The target is a bacterial VapC family toxin from a type II toxin-antitoxin system. The site considered here is a patch of helices, loops and short stretches of strand toward the C-terminal end of the chain, and the binder is a nanobody of 113 residues. All complexes described are computer models, and every outcome is a prediction drawn from them, not a measurement.

Target sequence: MSLGLLLESHAALWRIAAPDRLSGPARRALAEPRTRLHVSVVTAWELEMKAARGKLPLPPTLWGRMVEAGITFLPVSMAHALLAARLPLHHRDPIDRMIVAQAMTEGLTLVTKDPAAVAYGLPVLW

Starting nanobody sequence: QVQLQESGGGLVQPGGSLRLSCAASGTIISLNLMGWYRQAPGKERELVASIFPNGRLNYAESVEGRFTISRDNVKNTLYLQMNSLKPEDTAMYYCRDNVTQSWGQGTQVTVSS

Here is the predicted structure of the unmutated complex.
Amino acid sequence: MSLGLLLESHAALWRIAAPDRLSGPARRALAEPRTRLHVSVVTAWELEMKAARGKLPLPPTLWGRMVEAGITFLPVSMAHALLAARLPLHHRDPIDRMIVAQAMTEGLTLVTKDPAAVAYGLPVLW
Amino acid sequence: QVQLQESGGGLVQPGGSLRLSCAASGTIISLNLMGWYRQAPGKERELVASIFPNGRLNYAESVEGRFTISRDNVKNTLYLQMNSLKPEDTAMYYCRDNVTQSWGQGTQVTVSS
Repeated sequence: MSLGLLLESHAALWRIAAPDRLSGPARRALAEPRTRLHVSVVTAWELEMKAARGKLPLPPTLWGRMVEAGITFLPVSMAHALLAARLPLHHRDPIDRMIVAQAMTEGLTLVTKDPAAVAYGLPVLW
Repeated sequence: QVQLQESGGGLVQPGGSLRLSCAASGTIISLNLMGWYRQAPGKERELVASIFPNGRLNYAESVEGRFTISRDNVKNTLYLQMNSLKPEDTAMYYCRDNVTQSWGQGTQVTVSS
């Protein structure tokens, strides 16, 4: 069974726009041709909100480049929403909780610099 | 009221096998990321194995190939089959529901040379 990855928002942006910011292990895993790559649609929402507020320059080709790189965009399902609502209430961003819930539900390894994801028992790559 | 009750620990020789069980109530284990953790004396608790709702399995490198996590969704019970046991596997083993962050009381596994 090939490895399935869910890229957290910063890792997704850095994969396209700033690969130097990825760790060595993350870069190697993302480059492996057999690895299944996913980005959540909530990442698109988060990044575009930041861009609209002038907080984050996004390349105009970002989403197209992700598709060309073989990234599958993961929609939010009812199962994702219900699980996210049951996760413990740390003072975490709701977007972060949704991404964790999606990784749990879909059996994906989370690509993130944030060590808090380990507390949920997810396999984490960085 | 999530309750997780581990059983099946004991004393075993190196190379031996044990099967741990975790009977769950107040939660539906097939919907949650479930895991087995262990804690050896003087060490931090570490993940041993986990099973995702979709059936994907994840193992710590130190146990891969020797341990098998599984579940029985009708009995709402999580299992850990431990084969080729080594003294380094000696620890208290805990069942965890990673969604509710609930822990069992633990079951002791001792592998004695």

Residues are numbered sequentially along each chain, not by an antibody scheme. In the starting model, the nanobody's CDR1 meets target R86 and a patch formed by M104, G121 and L122. CDR2 lies against target M104, E106, G107 and P123, while CDR3 reaches L83, R86, P88, A119 and Y120. Every mutation is made in the nanobody, and each mutant is compared with the parent sequence, the best design up to that point.

The first mutant combines N32D in CDR1 with T100S in CDR3, and it ranks lower than the parent sequence. N32 hydrogen-bonds to target R86, whereas T100 has no steady partner. The mutant cannot be placed confidently on the target, and this comparison cannot separate the two mutations.

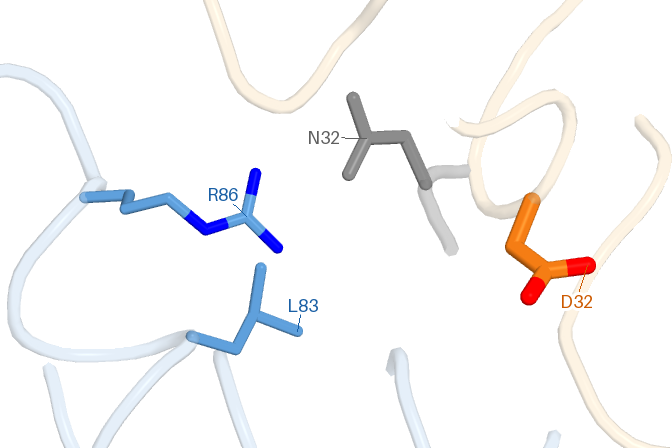
N32D laid onto the parent's pose near target L83 and R86, with the old side chain gray, the new one orange and target residues blue. Dashes in these pictures mark polar contacts in a single prediction; only those that persist from model to model count as bonds in the text.

N32D alone is also predicted to be deleterious, so T100S is not needed to produce a loss. Aspartate might be expected to turn the hydrogen bond with target R86 into a salt bridge, but no reliable complex emerges, and the contacts do not explain why.

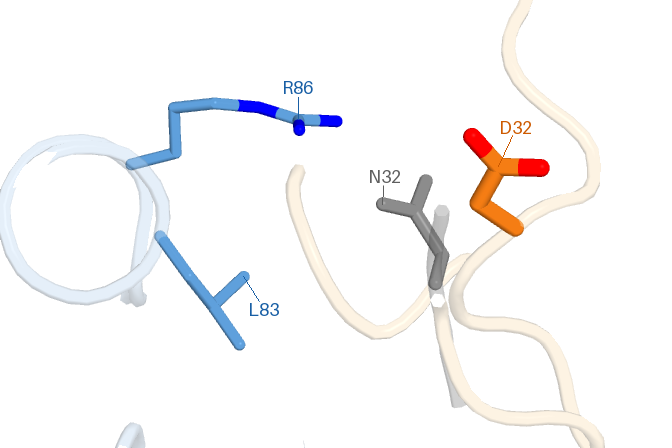
N32D beside target L83 and R86.

With L33I in CDR1, predicted affinity decreases. L33 rests against target M104, G121 and L122, and the mutant has no well-defined binding position. Isoleucine is as hydrophobic as leucine but branches closer to the backbone, which suggests that shape matters on this patch.

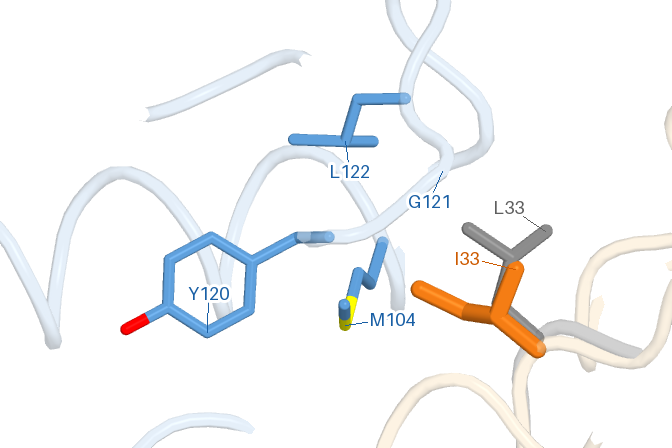
L33I overlaid on the parent's pose, with target M104, Y120, G121 and L122.

The pairing of S50A in CDR2 and V99L in CDR3 comes out behind in the prediction. S50 only grazes target G121, while V99 packs against L83 and R86. The mutant's placement is uncertain. A longer side chain at 99 may crowd the target helix, although the lost hydroxyl at 50 could equally be responsible.

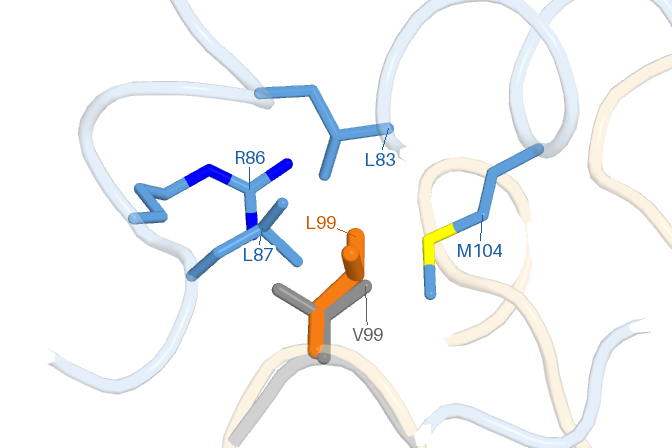
V99L overlaid on the parent's pose, with target L83, R86, L87 and M104.

P53V in CDR2 is strongly favored by the calculation. Proline merely brushes target M104 and T105, but valine packs against both and forms a backbone-to-backbone hydrogen bond with M104. Proline lacks an amide hydrogen and restricts the chain, so replacing it plausibly frees the loop to pair with the target backbone. The neighboring N54 gains its own backbone-to-backbone bond with target T105 and packs against E106, and the backbone of nanobody L31 now bonds to target R86. This mutant becomes the parent sequence.

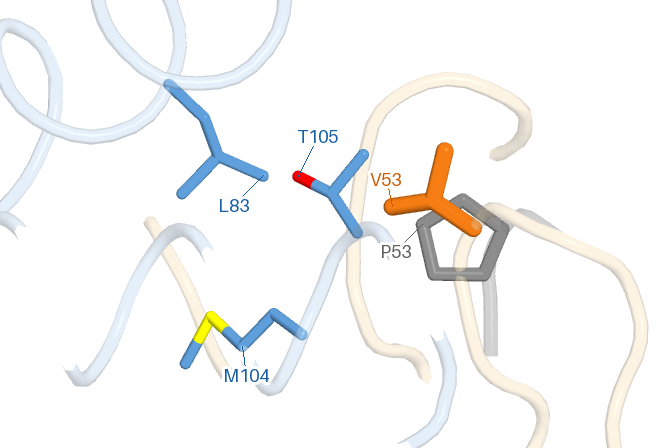
P53V with target L83, M104 and T105.

Combining the reversion V53P with V99T in CDR3 makes predicted affinity decrease sharply, and the model no longer settles on a binding mode. Proline cannot donate the backbone bond that V53 makes to target M104. Threonine brings a hydroxyl to where V99 now touches target L83, R86, L87 and M104. The previous result makes the reversion a likely cause, but V99T may contribute.

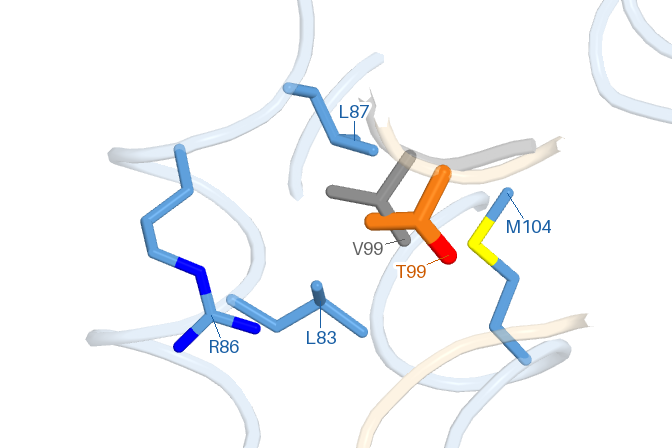
V99T with target L83, R86, L87 and M104.

L31E in CDR1 is predicted to be beneficial. Leucine and glutamate make the same hydrogen bond to target R86 through their backbone, so the contacts do not account for the gain. A negative charge near the arginine may help, as may the removal of a hydrophobic side chain with no packing partner on the target. E31 joins V53 in the parent sequence.

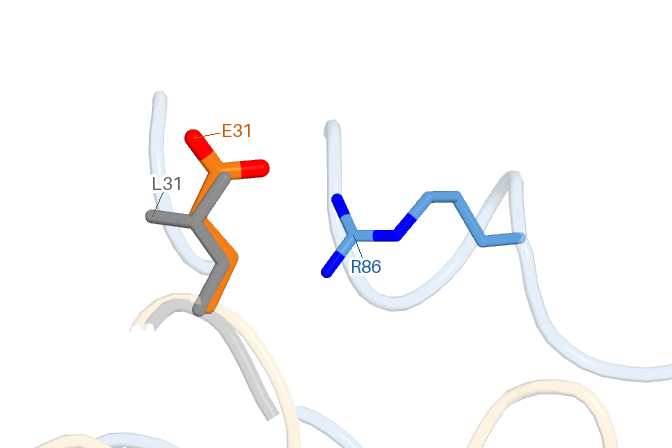
L31E beside target R86.

On this background, N32D is predicted to be neutral. The hydrogen bond to target R86 becomes a salt bridge, and nanobody Q101 gains packing and a hydrogen bond with target H90. However, E31 loses its bond to R86, L33 its contact with G121, and N58 its contact with P123. Gains and losses appear to cancel, and the parent sequence is kept. The same mutation ranked lower in the starting design, so its effect depends on context.

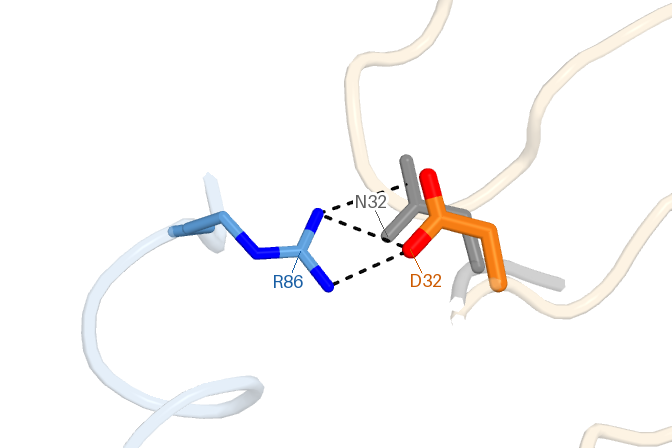
N32D beside target R86.

N54D in CDR2 ranks far lower. N54 pairs with the backbone of target T105, packs against E106 and hydrogen-bonds to the E106 backbone. Aspartate has almost the same shape, yet it gives no dependable model of the complex. It lacks the donor group of asparagine's amide and would bring a negative charge close to a glutamate, either of which could be costly.

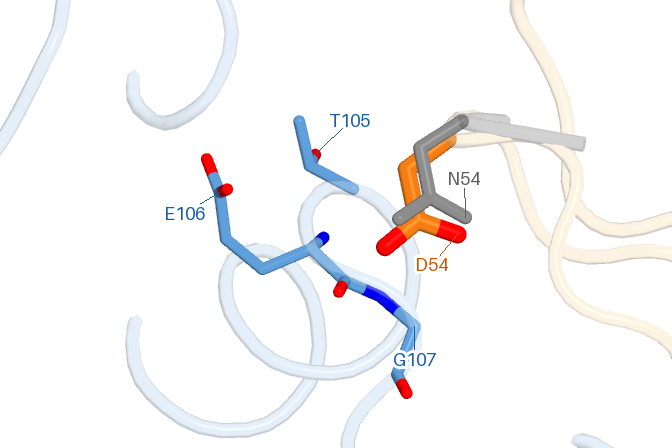
N54D overlaid on the parent's pose, with target T105, E106 and G107.

N54Y is likewise strongly disfavored by the calculation, and its position on the target is unresolved. Tyrosine is uncharged, so repulsion cannot explain both failures. What it shares with aspartate is the absence of a short amide able to bond to the backbone of target E106.

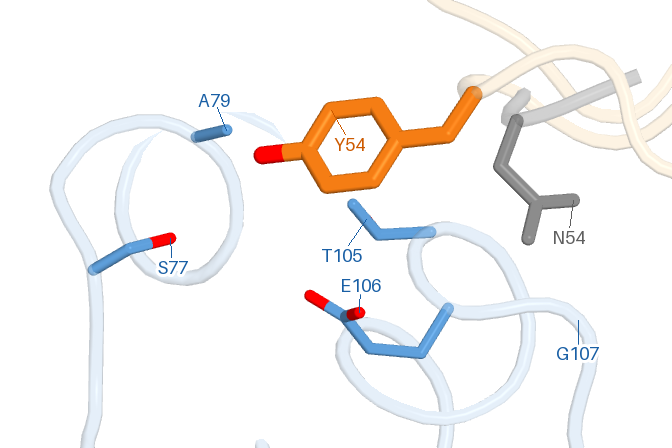
N54Y with target S77, A79, T105, E106 and G107.

For F52W in CDR2, predicted affinity falls steeply. F52 sits among target A103, M104, G107, L122 and P123, a largely nonpolar surface that suits a phenyl ring. Tryptophan yields no convincing pose, perhaps because its larger ring system does not fit the same space.

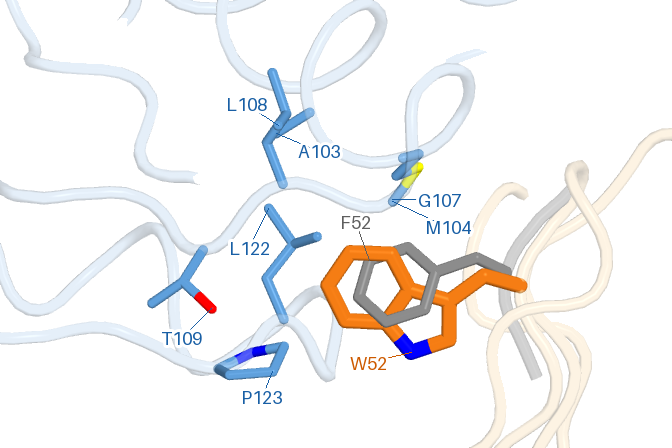
F52W with target A103, M104, G107, L108, T109, L122 and P123.

R96Y, at the base of CDR3, comes out far behind in the prediction. Arginine hydrogen-bonds to the backbone of target A119, while tyrosine finds no lasting contact. The long, flexible arginine seems better able to deliver a donor to that spot. The L33 contact with target G121 and the N58 contact with P123 also disappear, and new Q101 contacts with target H90 do not compensate.

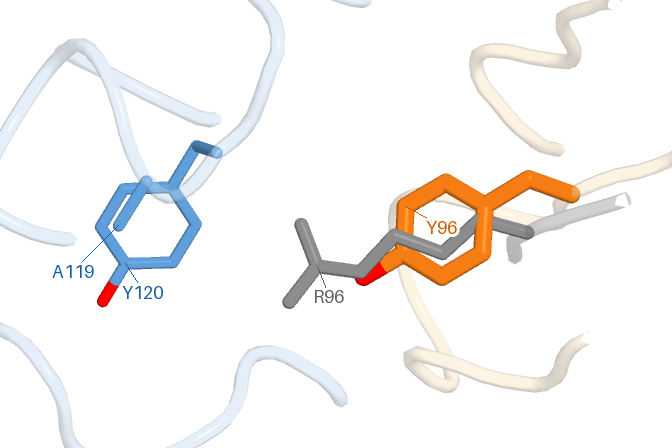
R96Y with target A119 and Y120.

L33R in CDR1 is predicted to be severely deleterious. It replaces the leucine lying on target M104, G121 and L122 with a long, charged side chain, and the nanobody can no longer be positioned with confidence. Together with L33I, this suggests that the patch selects for both nonpolar character and leucine's shape.

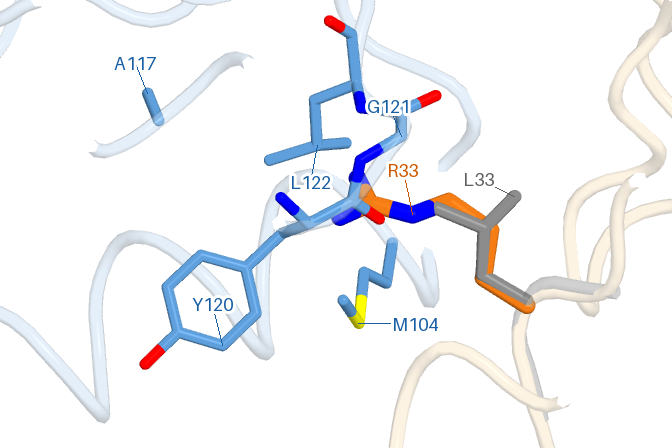
L33R overlaid on the parent's pose, with target M104, A117, Y120, G121 and L122.

N58T in CDR2 leaves predicted affinity essentially unchanged. N58 packs against target P123, and threonine makes no consistent contact, so that interaction appears to be worth little. The parent sequence retains N58.

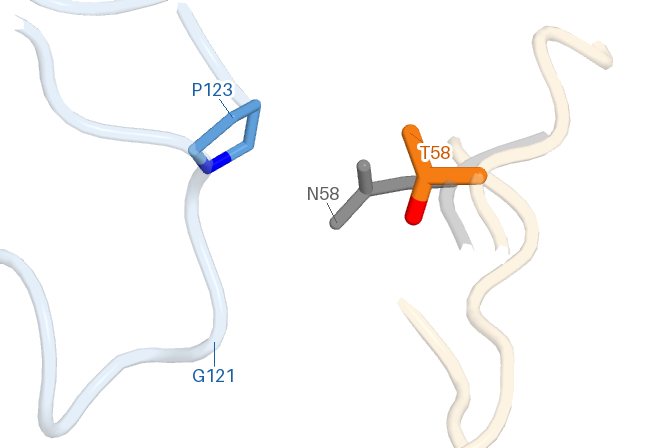
N58T with target G121 and P123.

N54A ranks much lower than the parent sequence and has no trustworthy pose. Alanine adds neither charge nor bulk, but it removes the amide that bonds to the backbone of target E106. With aspartate, tyrosine and alanine all disfavored, the simplest inference is that asparagine's amide itself is needed at this CDR2 position.

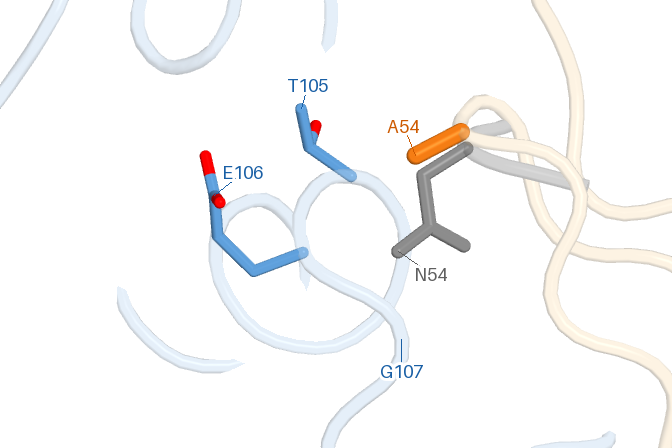
N54A with target T105, E106 and G107.

Introducing N32P in CDR1 together with V99P in CDR3 causes a large decrease in predicted affinity. P32 packs against target L83 and M104 but gives up the hydrogen bond to R86. P99 keeps L83 but loses R86 and L87. Elsewhere, E31 loses its bond to R86, L33 leaves G121 and F52 leaves A103, although N98 gains a bond to the backbone of target Y120 and Q101 engages H90. The weakened hold on R86 is a plausible cause, but neither proline can be singled out.

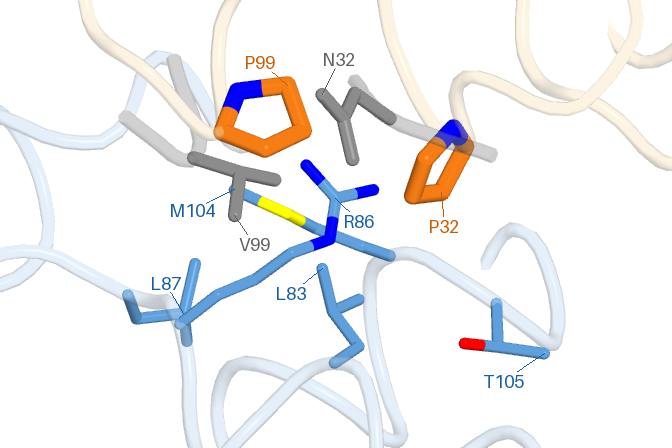
V99P and N32P with target L83, R86, L87, M104 and T105.

The double mutant carrying L33I in CDR1 and F52L in CDR2 is heavily disfavored by the calculation, with no clear binding arrangement. Both original residues pack against target M104 and L122, so the mutations reshape adjoining parts of one hydrophobic contact. L33I was already unfavorable in the starting design, and the separate effect of F52L remains unknown.

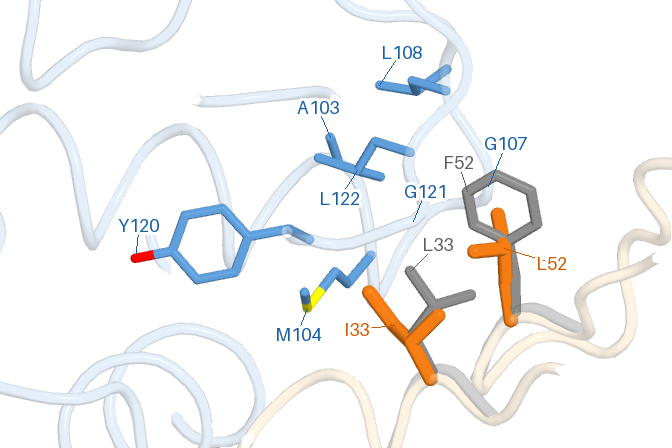
F52L and L33I overlaid on the parent's pose, with target A103, M104, G107, L108, Y120, G121 and L122.

N32D with T100S, the pair first tried in the starting design, now comes out ahead in the prediction. D32 forms a salt bridge with target R86, and S100 lightly touches P88, where threonine had no steady contact. Q101 packs against and hydrogen-bonds to target H90 and also bonds to the backbone of A119, while L33 loses G121 and F52 loses L122. N32D alone was neutral in this same parent, so T100S seems to tip the balance, at least when D32 is present. The smaller serine may let CDR3 settle differently: unlike the single mutant, this one gains the Q101 bond to A119 and preserves the E31 bond to R86. Both mutations enter the parent sequence.

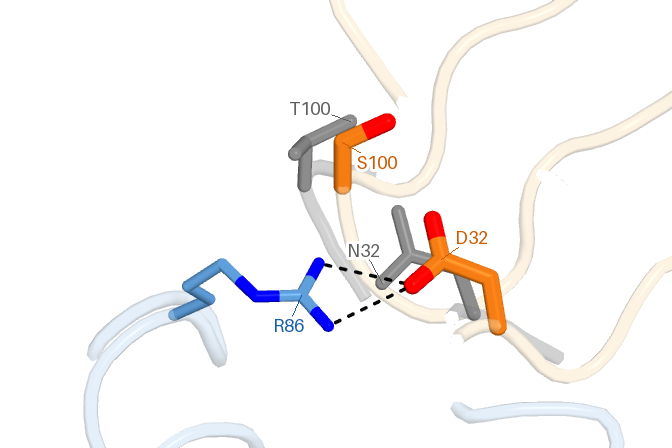
N32D and T100S, with target R86.

V99S in CDR3 ranks far below the new parent sequence. Valine packs against target L83, R86 and L87, whereas the serine mutant cannot be docked reliably. A small polar side chain probably leaves this mostly hydrophobic surface poorly covered. The leucine, threonine and proline mutants at 99 also ranked lower, though each carried a second mutation.

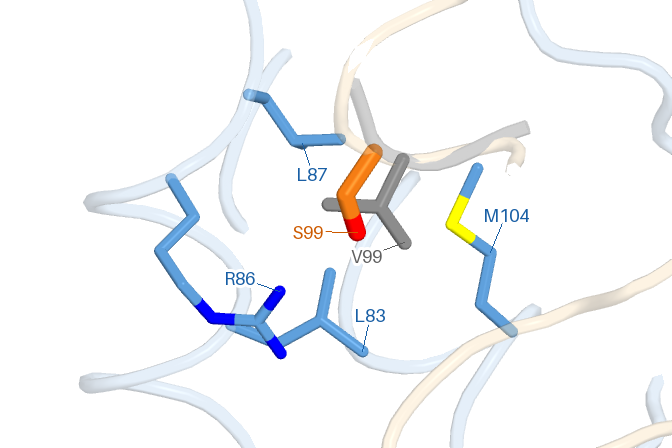
V99S overlaid on the parent's pose, with target L83, R86, L87 and M104.

The best design therefore carries L31E, N32D, P53V and T100S. It ranks far higher than the starting nanobody, and its interface is predicted with confidence.

Final nanobody sequence: QVQLQESGGGLVQPGGSLRLSCAASGTIISEDLMGWYRQAPGKERELVASIFVNGRLNYAESVEGRFTISRDNVKNTLYLQMNSLKPEDTAMYYCRDNVSQSWGQGTQVTVSS

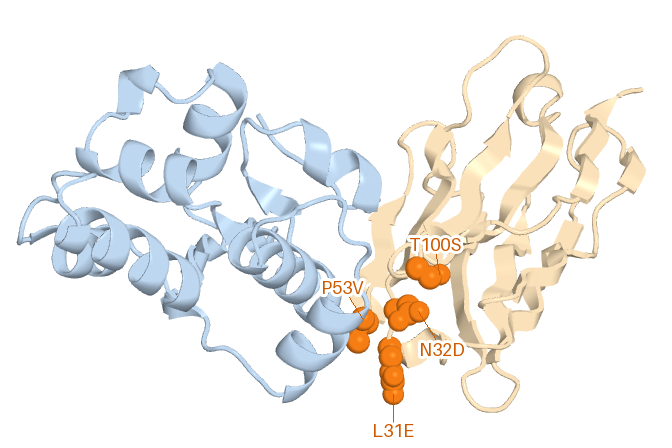
The final complex, with the target pale blue, the nanobody pale orange and the side chains that differ from the start shown as orange spheres.

Against this target, the predictions favor a binder that combines close hydrophobic packing with hydrogen bonds to the target backbone. Nanobody L33 and F52 cover the surface around target M104, L122 and P123, and V99 covers L83 and L87. In CDR2, valine at 53 allows backbone pairing with target M104, asparagine at 54 bonds to T105 and E106, and R56 bonds to G107 and T109. In CDR3, arginine at 96 reaches the backbone of target A119, N98 rests on Y120, and Q101 engages P88, H90 and A119. Acidic residues at 31 and 32 suit the neighborhood of target R86, although D32 comes out ahead only alongside S100 and once V53 and E31 are in place.

The calculations argue against proline at 53, replacing the amide at 54, isoleucine or arginine at 33, a larger ring at 52, tyrosine at 96 and a small polar residue at 99. Position 58 appears more tolerant, accepting threonine with little predicted change.